Scientist: The target is an oxidoreductase from Opitutae, with this sequence: MKILITGASSGIGAATAVHFAEQGWQVTIAGRDRERLEGVYTSLRGSGHELVCGDILDWAEDPKSMPQFGALNAMVWSAGCCRLAAGMLLRAPLLERTLKTNLVAPMVVTSHLYRTKQLVDGARVVWLGSQSAHDAGEGFSMYAASKGGLSAAARVLAKEFSQRKVALHCVEPATVNTPMTKALIEDFPELPKKLDHKIIEVDEVVSEVARLISSSIRP

The starting minibinder is: SNDEFIEAFLKKIRKYFPDKDDDEFLEDARESLKEFVEENGLDLDDPEDRKKYREHYLDFVPIQ

Colleague: Every structure and binding outcome here comes from computation, with no experimental measurement behind it.

Scientist: The first candidate makes the binder edits Y16R, D28F and P62S. What happens?

Colleague: The predicted effect is negative. The edits fall in helix 1, helix 2 and the tail, but neither this candidate nor the starting design docks convincingly, so contacts can't explain the result. The starting design remains our reference, the best so far.

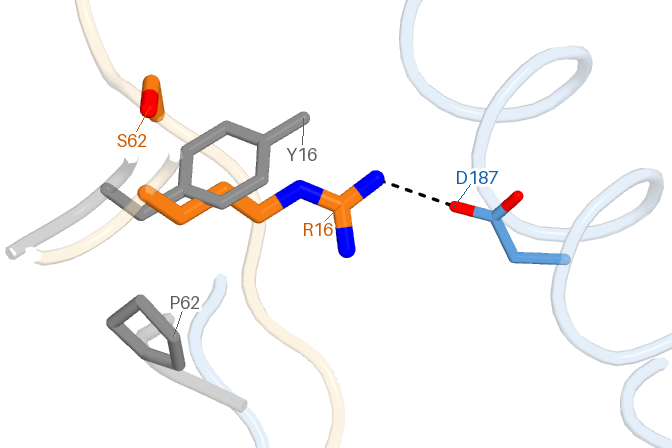
Y16R and P62S near target Asp187, with the old binder laid onto the new pose, old side chains in gray, new ones in orange and target residues in blue. The close-ups each come from a single predicted structure, whose polar contacts are dashed; a bond that most other predictions lack is treated as absent in the text.

Scientist: What about D21W, Y57L and Q64T?

Colleague: They are predicted to weaken binding. A loop charge gives way to a bulky ring, helix 3 loses an aromatic and the last residue shortens. With both placements uncertain, the cause is unclear.

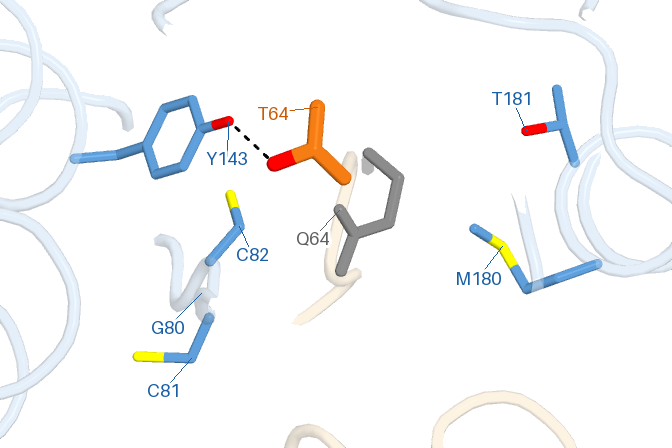
Q64T with target Cys81, Cys82, Tyr143, Met180 and Thr181.

Scientist: And I13F, V61F and I63R?

Colleague: The modelled interaction gets weaker. These enlarge hydrophobic side chains in helix 1 and the tail and add a charge to the tail, again with no reliable pose to interpret.

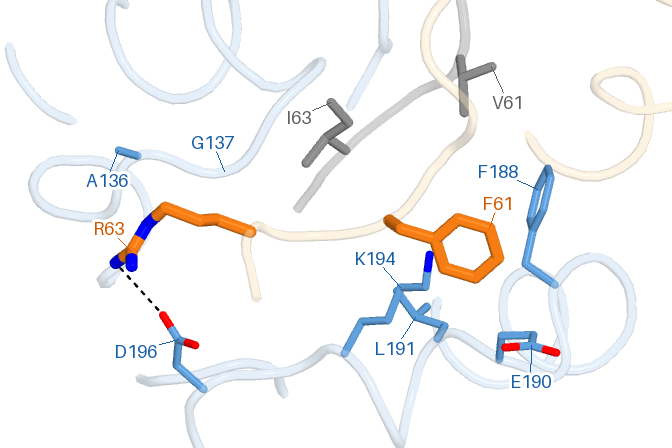
I63R and V61F near target Phe188, Glu190, Leu191 and Lys194, with the old binder laid onto the new pose.

Scientist: How do F17L and P62R fare?

Colleague: That candidate is predicted to bind more weakly. One loop loses an aromatic ring and the tail trades a rigid proline for a flexible, charged residue. The docking is still too uncertain to say why it matters.

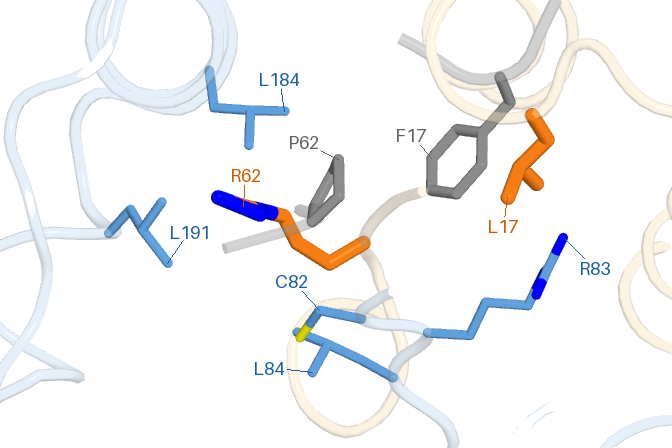
P62R and F17L with target Cys82, Arg83, Leu84, Leu184 and Leu191.

Scientist: What does D59N do alone?

Colleague: It is predicted to strengthen binding, and it becomes the reference. The binder now has a credible pose, with Asn59 in helix 3 lying against target Glu138 and Lys194 and hydrogen bonding to both. An aspartate there would probably repel Glu138, whereas a neutral amide of similar size can donate a hydrogen bond to the glutamate and accept one from the lysine.

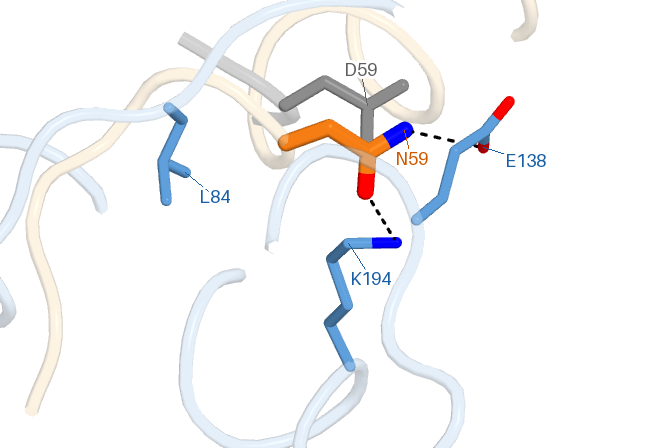
D59N with target Leu84, Glu138 and Lys194.

Scientist: On that background, what about D22Q, F25D and V61M?

Colleague: They are predicted to destabilize the complex, and the pose becomes unreliable. In the reference, the binder's loop residue Asp22 forms salt bridges with target Arg83 and Arg97. Phe25 in helix 2 rests on target Leu84 and Leu94, and Val61 in the tail nestles against target Leu184, Phe188 and Leu191. Losing the charge pairing, putting an acid beside leucines or crowding the valine's site could each contribute.

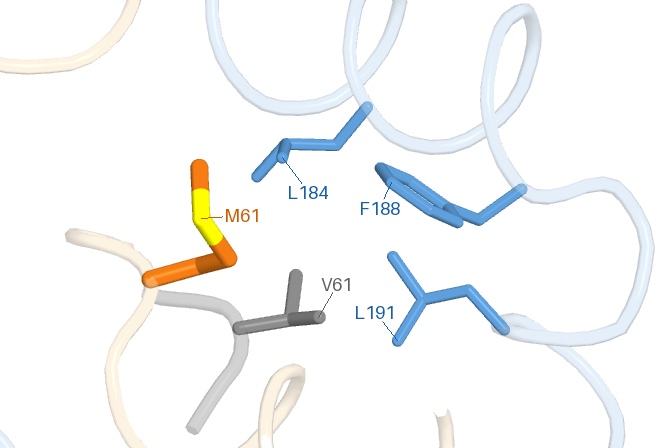
V61M with target Leu184, Phe188 and Leu191.

Scientist: And D21S, D22N and L58Q?

Colleague: The predicted effect is negative, with no dependable placement. The binder's Asp21 and Asp22 both pair with target Arg97, and neutral replacements can't form salt bridges. Its Leu58, in helix 3, lies against target Phe188, Glu190, Leu191 and Lys194, where a polar glutamine may suit the hydrophobic surfaces less well. The effects can't be separated.

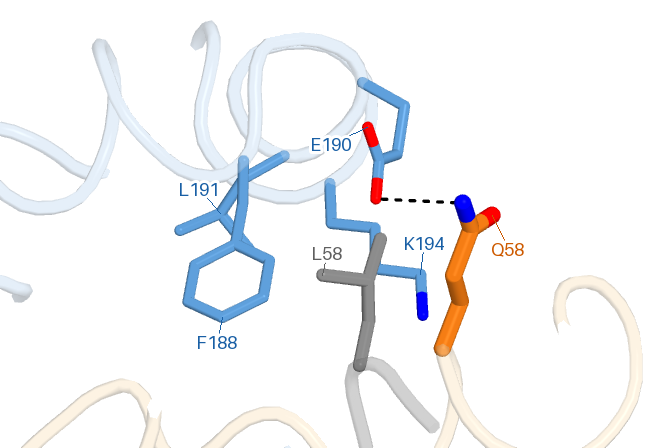
L58Q with target Phe188, Glu190, Leu191 and Lys194.

Scientist: What happens with F17M?

Colleague: Predicted binding is essentially unchanged, so the reference stays. Either side chain leans on target Arg83 from the binder's first loop, suggesting that an aromatic ring isn't essential. Elsewhere, gains and losses seem to balance: binder Ile63, for instance, leaves target Thr175 and picks up Leu84 and Phe140.

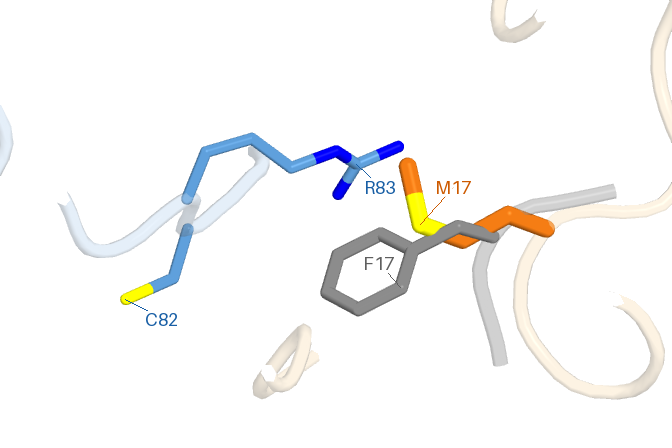
F17M with target Cys82 and Arg83.

Scientist: How about S32F with P62I?

Colleague: The modelled interaction weakens and the pose is in doubt. The binder's Ser32, in helix 2, only grazes target Ala86 and Leu89, while its Pro62 sits against target Leu184. Phenylalanine may be too large for that spot, or the tail may need proline's rigidity.

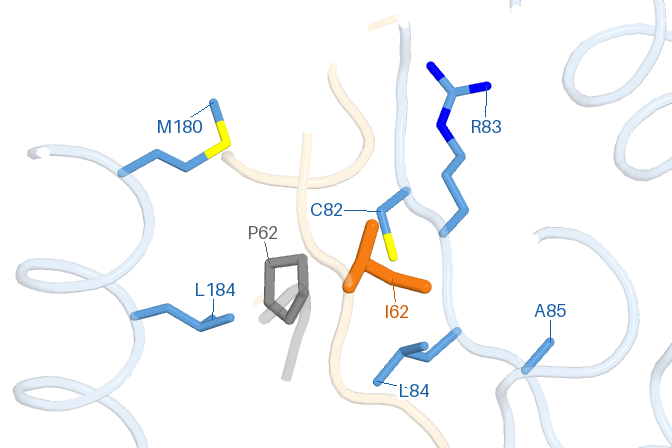
P62I with target Cys82, Arg83, Leu84, Met180 and Leu184.

Scientist: What do D21Y, F25Y and E55M give?

Colleague: A candidate predicted to bind more weakly, with uncertain docking. The binder gives up Asp21's salt bridge to target Arg97 and adds a hydroxyl to the Phe25 ring, which lies against target Leu84 and Leu94. Either could be costly. Glu55 in helix 3 has no lasting target contact to lose.

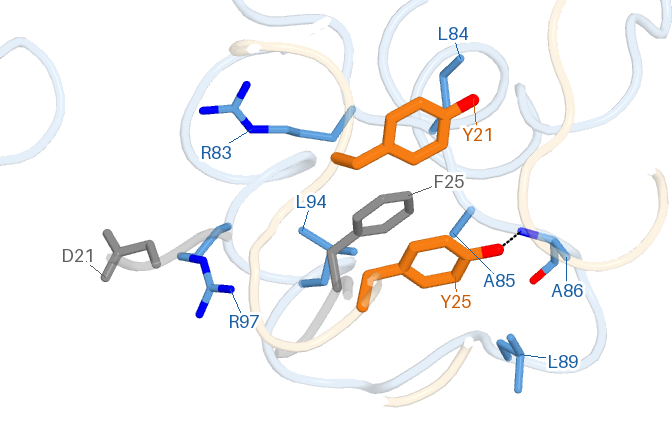
F25Y and D21Y with target Arg83, Leu84, Leu94 and Arg97.

Scientist: And Y16Q with S32I?

Colleague: The predicted effect is strongly negative, and no trustworthy pose remains. Binder Tyr16, in helix 1, covers target Met180, Ala183, Leu184 and Asp187. It also hydrogen bonds to Asp187 and to the backbone of Ala183 and Leu184. Glutamine can form hydrogen bonds but lacks that broad ring. I suspect this matters, though a bulkier residue at binder position 32 may share the blame.

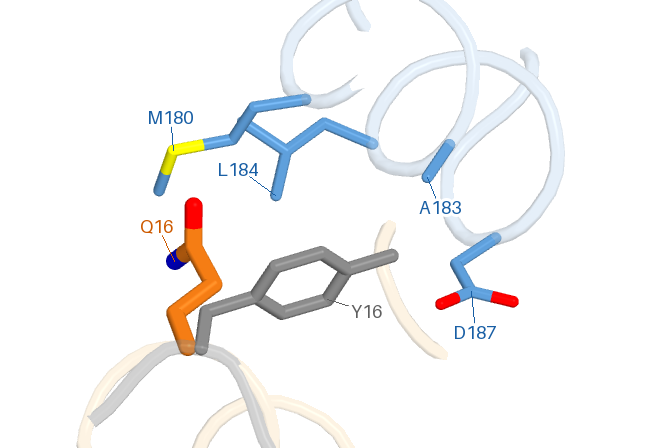
Y16Q with target Met180, Ala183, Leu184 and Asp187, the candidate laid onto the earlier design's pose.

Scientist: What about F25H, D28S and A29V, all in helix 2?

Colleague: The modelled interaction gets much stronger, and this is the new reference. Where Phe25 lies on target Leu84 and Leu94, His25 lies on Arg83 and Leu84 and hydrogen bonds to the Leu84 backbone. Ser28 bonds to that backbone too, replacing Asp28's salt bridge with target Arg91. Val29 just brushes Leu84, where Ala29 has no steady contact.

Nearby, binder Ser32 gains a hydrogen bond to the backbone of target Ala86, and binder Tyr-sized Phe60 reaches Leu84. Target Arg97 pairs with binder Glu24 instead of Asp21, and binder Phe17 leaves Arg83. Compact polar side chains seem to let the helix grip this target loop by its backbone, although no single edit can take the credit.

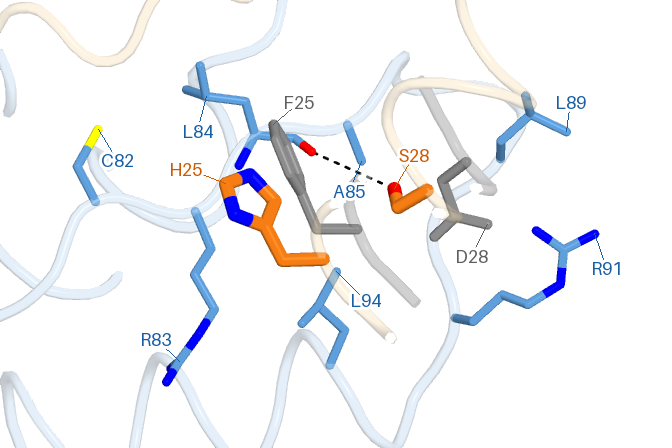
F25H and D28S with target Arg83, Leu84, Arg91 and Leu94.

Scientist: How do I13M and F60Y do?

Colleague: They are predicted to stabilize the complex, and both carry forward into the reference. In helix 1, Ile13 touches target Phe188, while the longer Met13 also reaches Leu184. In helix 3, Tyr60 keeps the phenylalanine's contacts with target Leu84 and Ala85 but exchanges Ala86 for Gly139. Binder Pro18 also meets target Cys82, while binder Val61 slips off Leu191. Better hydrophobic coverage may help, but neither edit appears alone.

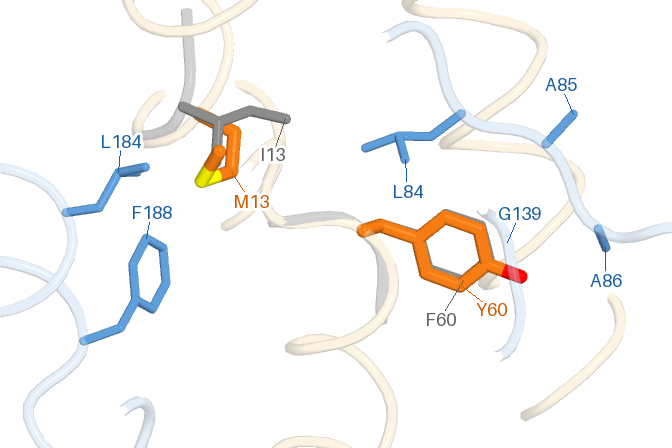
F60Y and I13M with target Leu84, Ala85, Gly139, Leu184 and Phe188.

Scientist: And K12H, E24W and Q64V?

Colleague: That candidate is predicted to bind far more weakly, and its placement is unreliable. Binder Lys12, in helix 1, lies along target Asp187 and Phe188 and hydrogen bonds to the Asp187 backbone. Binder Glu24 touches target Leu94 and pairs with Arg97, while the terminal Gln64 rests on target Tyr143. Histidine lacks lysine's reach and tryptophan can't form the salt bridge, so several losses may add up.

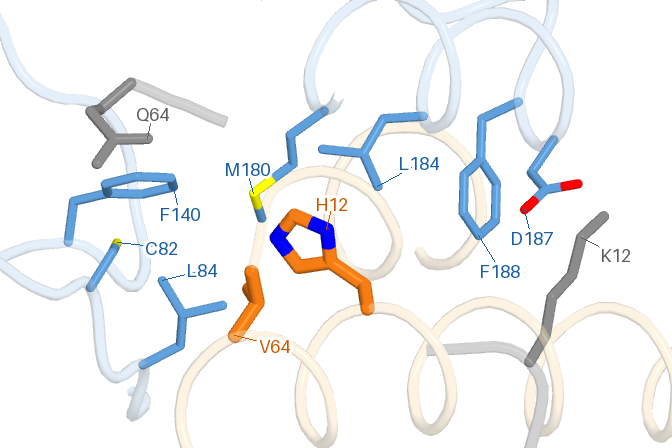
Q64V and K12H near target Leu84, Phe140, Asp187 and Phe188, the candidate laid onto the earlier design's pose.

Scientist: What about F5Y, K15A and S32A?

Colleague: The predicted effect is negative. In helix 1, position 5 makes no steady contact either way, and Ala15 loses the lysine's light touch on target Asp187. Ala32 can't make the serine's hydrogen bond to the target Ala86 backbone, and only skims Ala86 and Leu89. That missing hydroxyl is a plausible cause, but other contacts shift too, including binder Met13 leaving target Leu184.

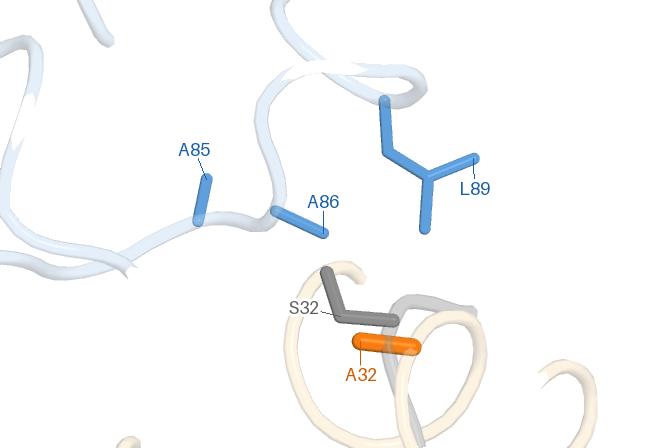
S32A with target Ala85, Ala86 and Leu89.

Scientist: What does K12P do?

Colleague: It is predicted to weaken binding sharply. Pro12 still touches target Asp187 and Phe188, but the hydrogen bond to the Asp187 backbone disappears. Proline may also distort helix 1, which would fit binder Met13 losing target Leu184 and binder Pro18 losing Cys81 and Cys82. New contacts, such as binder Phe17 on target Arg83, don't compensate.

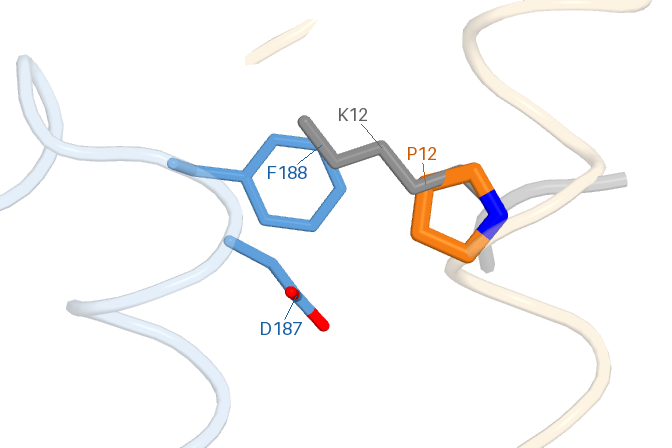
K12P with target Asp187 and Phe188.

Scientist: Which design comes out best overall?

Colleague: The one carrying I13M, F25H, D28S, A29V, D59N and F60Y. It is predicted to bind far more tightly than the start, with a confidently modelled interface. Its sequence is: SNDEFIEAFLKKMRKYFPDKDDDEHLESVRESLKEFVEENGLDLDDPEDRKKYREHYLNYVPIQ

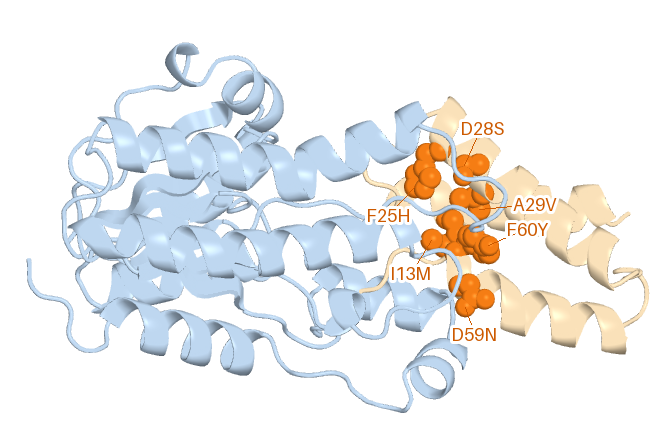
The final complex, with the target pale blue, the binder pale orange and side chains that differ from the start as orange spheres.

Scientist: So what does this target want from a binder?

Colleague: The predictions favor hydrophobic cover for the target's Leu184 and Phe188 region, supplied by binder Phe9, Met13, Tyr57, Leu58, Val61 and Ile63. Beside it, binder Lys12 and Tyr16 combine broad contact with hydrogen bonds around target Asp187. Along the target loop from Arg83 to Ala86, they favor compact hydrogen bonders at binder positions 25, 28 and 32, with an aromatic at 60. Binder acids at 19, 22, 24 and 31 meet the target's arginines, while position 59, facing target Glu138 and Lys194, does better as a neutral amide.

The clearest things to avoid are proline at binder position 12 and aspartate at 59. More tentatively, since those edits come in groups, the predictions argue against losing the Tyr16 ring, making position 32 hydrophobic or removing the acids that pair with target Arg97.